Side-chain changes in a nanobody directed at enamine/imine deaminase

The target was enamine/imine deaminase, with the sequence: MIQRFEVGSRFSEMAIHNGVAYLAGQVPLDDTADAYTQTQQVLAEIDKWLAKANSDKSKILMATVYLKEMADYAEMNRAWDEWVAPNNAPPRAAVEAKLANPNWKVEIVVTAAV

The starting nanobody, numbered sequentially along its chain, was: EVQLVESGGGLVQPGGSLTLSCAASGSISDVISLAWYRQAPGKKRELVAGIIGLSSIKYMDSVKGRFTISRDNAKNSVYLQMNSLRAEDTAVYYCAAMMWDPVDPDTVYTYWGQGTLVTVSS

The predicted pose of the binder on its target:
């Protein structure tokens, strides 16, 4: 059975099935902030959602980072490196993509073991 | 075009309370986020409080415990209850909604109100 959290009209914020949590893409709350701050906000939301699944960042199975511009790669990494679980860094892809809000500099999608 | 209209600002003494309201011209049930920002004279606009999705809430540290953000989807409204007000809370307060554009629902924008002035002085 699939457990779903905060089901909206277009998407759910999280789904859990067979011991894996799938998070919706996490986006910054403050889209006026710089890439470092936007990344911190996204990572904090990931922590909150993982905790609701009785999981944590050490159990992330895959992370995909979407950057509006690769010029922000270093600032995104600065926030990431401060946050990542010691000795449990997840597999990660970081790619450039046009995001649905032109002021979002970053969006991050994760899956995690429960 | 989504319109946001703030109300409830005014002059209040330190230690007092105000409730700010923000009425949206359309549904806020499926917004990405709702937030209050403020801008004091000569300062950058700063995030005060936000609701992300349905239930994830964030406050700036200086207002935590004093301010409460809430929403009423039936009234298409978002609120900021401000208690224990201090002089440094004096600012223009702006409501913001991050949501899909009603005309182009494949695009997300942040829509802003025009602001409401809160003055805290003895």
């Amino acid at each position: 059975m699939i457990q779903r959290f905060e089901v909206g009209s277009r998407f759910s914020e999280m789904a859990i099935h067979n011991g894996v949590a799938y998070l919706a893409g996490q986006v910054p709350l403050d889209d006026t902030a710089d890439a470092y701050t936007q990344t911190q906000q996204v990572l904090a939301e990931i922590d909150k959602w993982l905790a609701k699944a009785n999981s944590d960042k050490s159990k992330i199975l895959m992370a995909t980072v979407y950057l509006k511009e690769m010029a922000d790669y270093a600032e995104m990494n600065r926030a990431w490196d401060e946050w990542v679980a010691p000795n449990n860094a997840p597999p990660r892809a970081a790619v450039e993509a046009k995001l649905a809000n032109p002021n979002w500099k970053v969006e991050i999608v994760v899956t995690a073991a429960v | 075009e989504v319109q946001l209209v703030e109300s409830g600002g005014g002059l209040v003494q330190p230690g007092g309370s105000l409730t700010l309201s923000c009425a949206a011209s359309g549904s806020i049930s499926d917004v990405i986020s709702l937030a209050w920002y403020r801008q004091a004279p000569g300062k950058k606009r700063e995030l005060v409080a936000g609701i992300i999705g349905l239930s994830s809430i964030k406050y700036m540290d200086s207002v935590k415990g004093r301010f409460t953000i809430s929403r009423d989807n039936a009234k298409n409204s978002v609120y900021l209850q401000m208690n224990s007000l201090r002089a440094e809370d004096t600012a223009v307060y702006y409501c913001a909604a991050m949501m899909w554009d009603p005309v182009d629902p494949d695009t997300v924008y942040t829509y802003w109100g025009q602001g409401t002035l809160v003055t805290v002085s003895s």

All structures were computed rather than measured, so every effect on binding is a prediction.

With glutamine in place of Met98 and isoleucine in place of Val108, both in CDR3, the first candidate was predicted to fall far short of the starting design, the initial incumbent. Met98 had rested against the target's Asp31 and Trp104, while Val108 had formed a backbone hydrogen bond with target Ala100 and touched Asn101 and Trp104. The candidate could not be placed reliably, so no new contacts explained the loss.

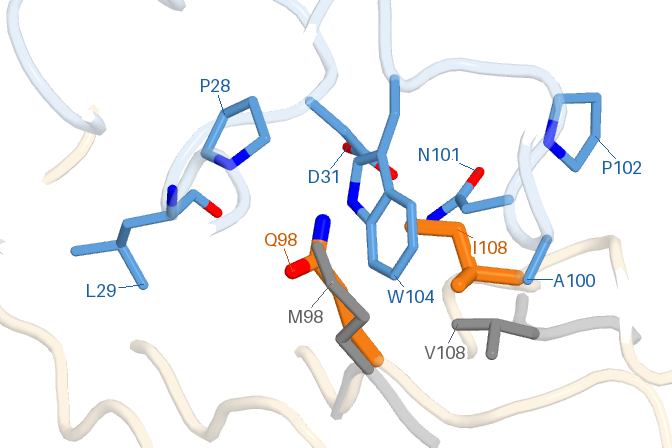
Gln98 and Ile108 overlaid on the earlier pose near target Asp31, Ala100 and Trp104, with old side chains gray, new ones orange and target residues blue. Throughout, dashed lines are the polar contacts of just the one model drawn; a bond that most other predictions lack is treated as absent in the text.

Versus the incumbent, a candidate with valine in place of Ile52 and serine in place of Gly53, in CDR2, was predicted to bind worse. Ile52 had lain against target Leu29 and Glu45, and Gly53 had grazed target Glu13. No dependable pose emerged, but valine may have reached less far, or serine may have lacked room.

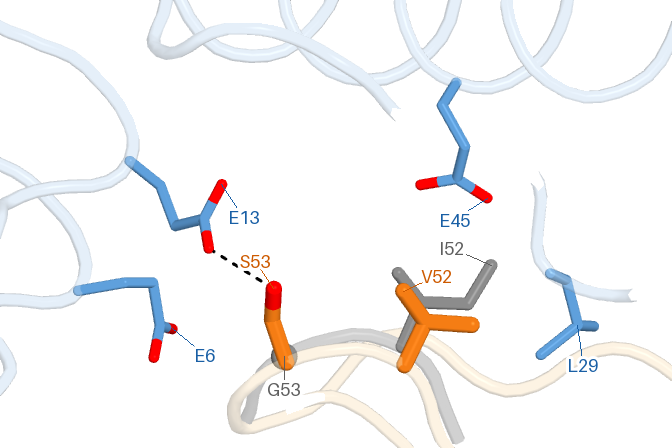
Valine for Ile52 and serine for Gly53, with target Glu13, Leu29 and Glu45.

Introduced into the incumbent, threonine in place of Ile52 and tyrosine in place of Trp100 produced a predicted loss in binding. The new arrangement was uncertain. Both changes reduced nonpolar surface, which might have weakened packing on target Leu29 and on target Arg10 and Phe11, where the CDR3 tryptophan had sat.

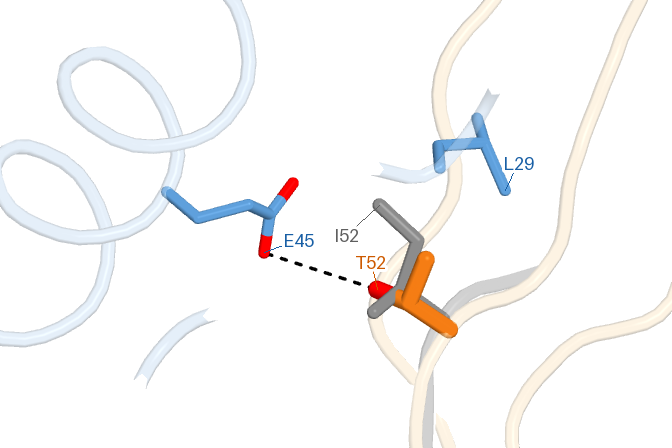
Threonine for Ile52, with target Leu29 and Glu45.

With glutamate in place of both Gly53 and Pro105, the modelled binder underperformed the incumbent by a wide margin. The original residues had only brushed the target's Glu13 and Arg10, respectively. A carboxylate at position 53 could have been crowded or repelled near Glu13, although without a trustworthy pose this remained conjecture.

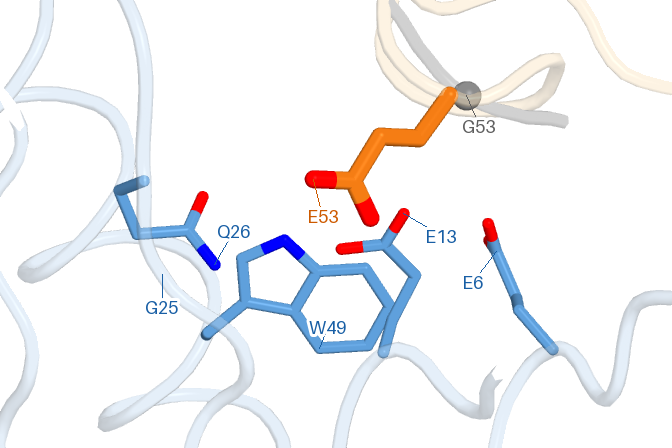
Glutamate for Gly53, overlaid on the earlier pose near target Glu6, Glu13 and Trp49.

Relative to the incumbent, histidine in place of Leu54 and tryptophan in place of Val108 gave far worse predicted binding. Leu54, in CDR2, had met target Glu6 through packing and a backbone hydrogen bond. The candidate found no convincing position, perhaps because tryptophan was too bulky for valine's site beside target Ala100 and Trp104.

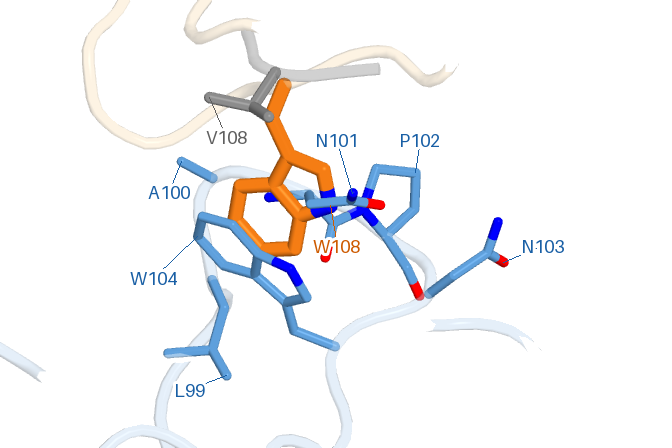
Tryptophan for Val108, overlaid on the earlier pose near target Ala100, Asn101 and Trp104.

Placed in the incumbent, asparagine in place of Lys58 and isoleucine in place of Val108 produced a large gain in predicted binding. In CDR2, Asn58 kept lysine's contact with target Leu29 and added a hydrogen bond to target Lys48, a neighbour that plausibly suited a neutral amide better than another positive charge. Ile108 retained valine's contacts. Elsewhere, framework Leu47 gained packing on target Asp30, while the binder's Ile32 left target Trp104. Neither change could be credited alone, and both were carried forward in the new incumbent.

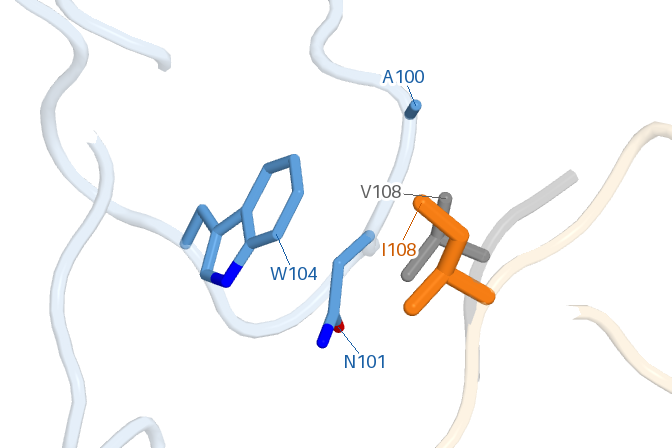
Isoleucine for Val108, with target Ala100, Asn101 and Trp104.

With threonine in place of Ile57 and glutamine in place of Asn58, the binder was predicted to match the incumbent. Position 57 still bonded to target Lys48 through its backbone, which probably made the side chain less important. The longer Gln58 stayed on target Leu29 but traded its bond to Lys48 for bonds to target Glu45 and the Gln41 backbone. CDR3 gained polar contacts with target Arg10 and lost its backbone bond to Ala100. These exchanges may have cancelled, and the incumbent stayed.

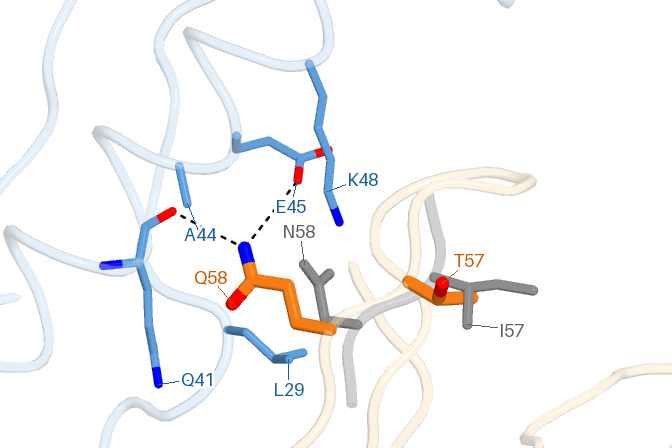
Threonine for Ile57 and glutamine for Asn58, with target Gln41, Glu45 and Lys48.

Versus the incumbent, a candidate with leucine in place of Ile52 and lysine in place of Thr110 was expected to bind better. Leu52 preserved the packing on target Leu29 and Glu45, while Lys110, in CDR3, turned a hydrogen bond with target Asp31 into a salt bridge. The binder's Ser56, Asn58 and Pro105 gained hydrogen bonds to target Lys48, Glu45 and Arg10, respectively, though Ile108 lost its bond to Ala100 and its contact with Asn101. Charge pairing was a plausible cause, but was not tested alone. This candidate became the incumbent.

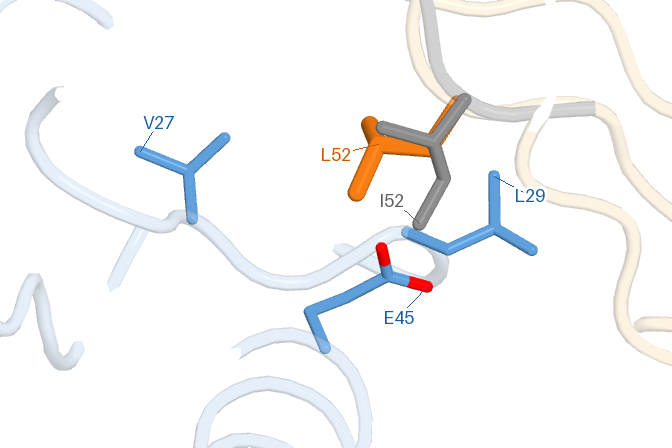
Leucine for Ile52, with target Val27, Leu29 and Glu45.

Returned to the incumbent, lysine in place of Asn58 and valine in place of Ile108 produced a computed loss in binding. Lys58 still touched target Leu29 but lacked the hydrogen bonds to Glu45 and Lys48, and Val108 reached target Ala100 but not Trp104. The reversal supported the earlier pair of changes without separating them.

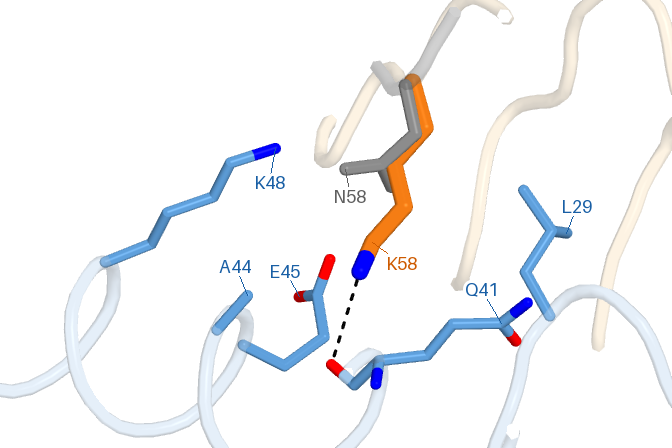
Lysine for Asn58, with target Leu29, Glu45 and Lys48.

With asparagine in place of Ser55 and tyrosine in place of Met98, the binder was predicted to trail far behind the incumbent. Asn55 kept serine's hydrogen bond to target Glu6. Tyr98 lay against target Asp31, Asn101 and Trp104, as methionine had, and added bonds to Asp31 and Asn101, while the binder's Ser56 lost its bond to target Lys48. These contacts hardly explained so large a loss, although the rigid ring may have fitted poorly.

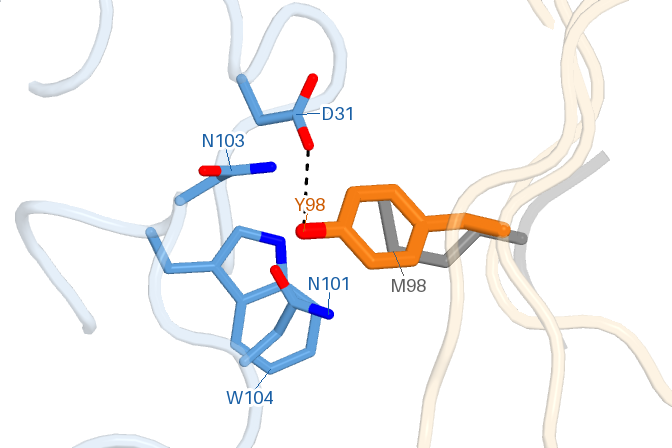
Tyrosine for Met98, with target Asp31, Asn101 and Trp104.

Compared with the incumbent, arginine in place of Leu54 and threonine in place of Ile57 gave about equal predicted binding. Arg54 merely skimmed target Glu6 and Val7, forming no salt bridge despite its charge, and Thr57 kept the backbone bond to target Lys48. Leucine's packing on Glu6 thus seemed dispensable, but neither change was kept.

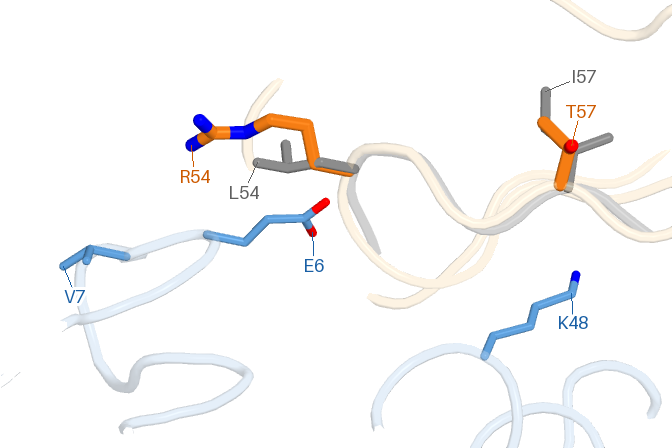
Arginine for Leu54 and threonine for Ile57, with target Glu6, Val7 and Lys48.

Introduced into the incumbent, phenylalanine in place of Leu54 and valine in place of Pro105 made no net difference to predicted binding. Phe54 leaned on target Glu6 as leucine had, and Val105 preserved the backbone bond to target Arg10, which apparently did not require proline. The incumbent was retained.

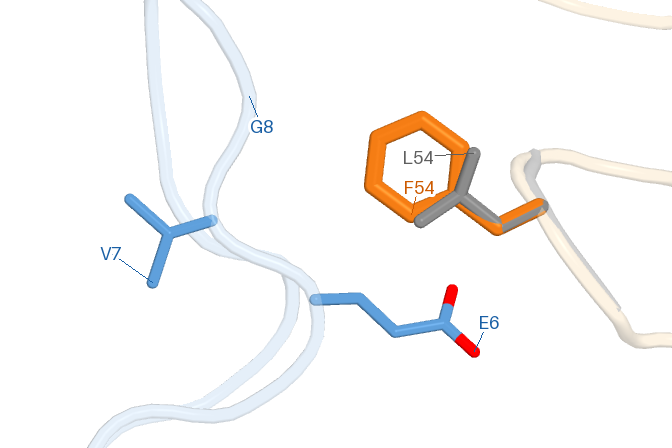
Phenylalanine for Leu54, with target Glu6, Val7 and Gly8.

With arginine in place of Leu54 and threonine in place of Ser55, the modelled binder drew level with the incumbent without replacing it. Arginine again made only glancing contact with target Glu6. Thr55, also a hydroxyl residue, kept the bond to Glu6, packed against it and bonded to target Lys52, yet the pair brought no evident benefit.

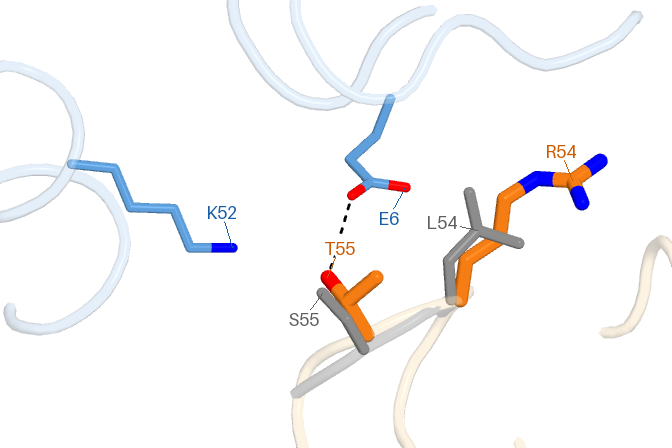
Arginine for Leu54 and threonine for Ser55, with target Glu6 and Lys52.

Versus the incumbent, a candidate with threonine in place of Ile57 and glutamine in place of Met98 was predicted to bind about equally well, and was not adopted. Thr57 kept its backbone bond. Gln98 exchanged packing on target Asn101 and Trp104 for hydrogen bonds to them and to the backbone of Pro28 and Leu29, while the binder's Asn58 lost its bond to target Glu45. Gln98 with Ile108 had fared very poorly in the first candidate, so their effect seemed to depend on the surrounding sequence.

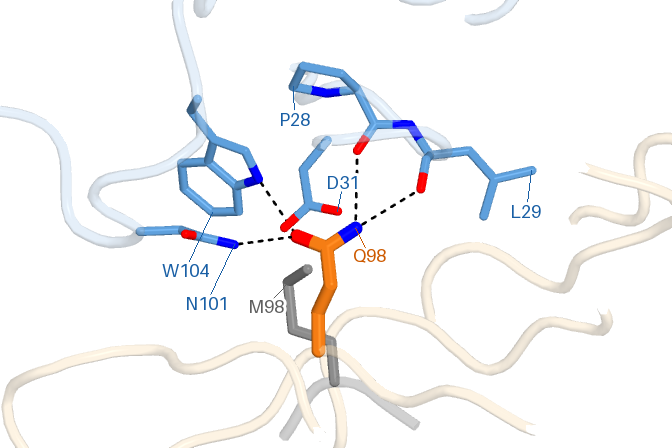
Glutamine for Met98, with target Pro28, Leu29, Asp31, Asn101 and Trp104.

Built into the incumbent, tyrosine in place of Leu52 and alanine in place of Ser56 produced a large predicted loss in binding. No reliable complex was obtained. Alanine lacked the hydroxyl suited to bonding with target Glu45 and Lys48, and tyrosine may have overfilled the space beside target Leu29.

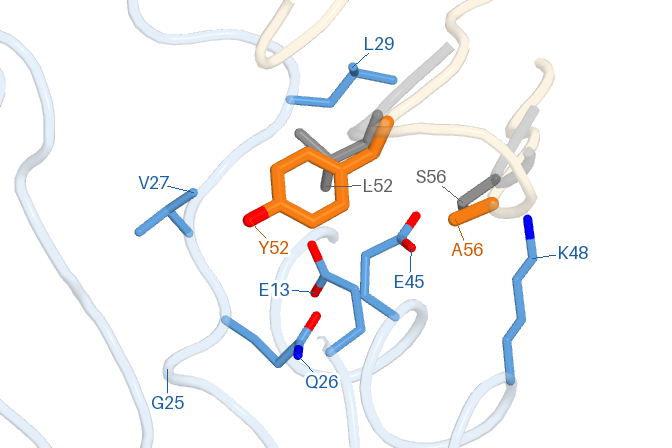
Tyrosine for Leu52 and alanine for Ser56, with target Leu29, Glu45 and Lys48.

With leucine in place of Ile32 in CDR1 and serine in place of Gly50 in CDR2, the binder was predicted to be far weaker than the incumbent. Ile32 had lain against target Trp104, whereas Leu32 only grazed Phe11. Ser50, like glycine, scarcely met target Leu29. The binder also lost Ser56's bond to target Lys48 and Asp106's salt bridge with target Arg10, suggesting a disturbance that spread across the loops.

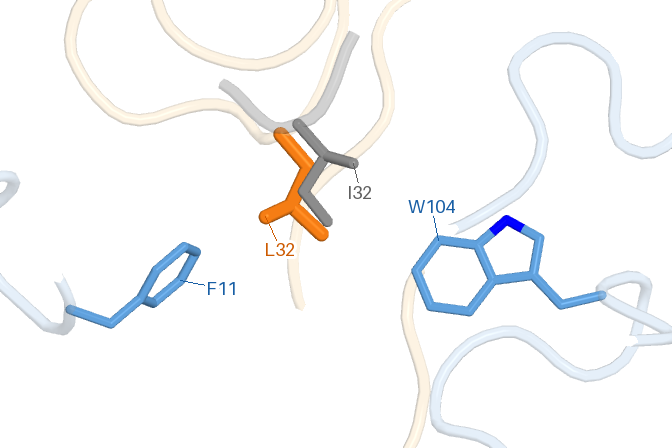
Leucine for Ile32, with target Phe11 and Trp104.

The best design overall carried Leu52, Asn58, Ile108 and Lys110. Its interface was modelled with confidence, and it was predicted to bind far better than the start. Its sequence was: EVQLVESGGGLVQPGGSLTLSCAASGSISDVISLAWYRQAPGKKRELVAGILGLSSINYMDSVKGRFTISRDNAKNSVYLQMNSLRAEDTAVYYCAAMMWDPVDPDTIYKYWGQGTLVTVSS

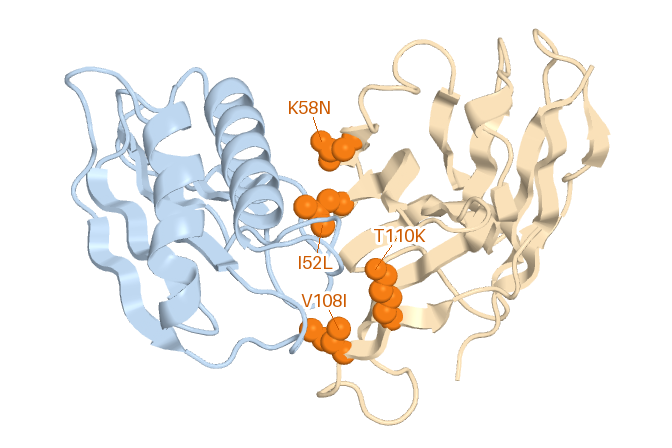
The final complex, with the target pale blue, the binder pale orange and side chains differing from the start as orange spheres.

The predictions favored a binder with leucine at 52 against target Leu29, a neutral amide at 58 near target Glu45 and Lys48, isoleucine at 108 against target Ala100 and Trp104, and lysine at 110 opposite target Asp31, although these arrived in pairs. Around them, the best design retained Ile32 and Met98 on target Trp104, Trp100 and Asp106 at target Arg10, and small hydroxyl residues at 55 and 56 facing target Glu6, Glu45 and Lys48. Binder positions 54, 57 and 105 tolerated some variety. With the same caution about paired changes, the predictions argued against aromatic residues at 52, 98 and 108, smaller residues at 52 and 100, leucine at 32, loss of the hydroxyl at 56, and replacement of Gly50 or Gly53.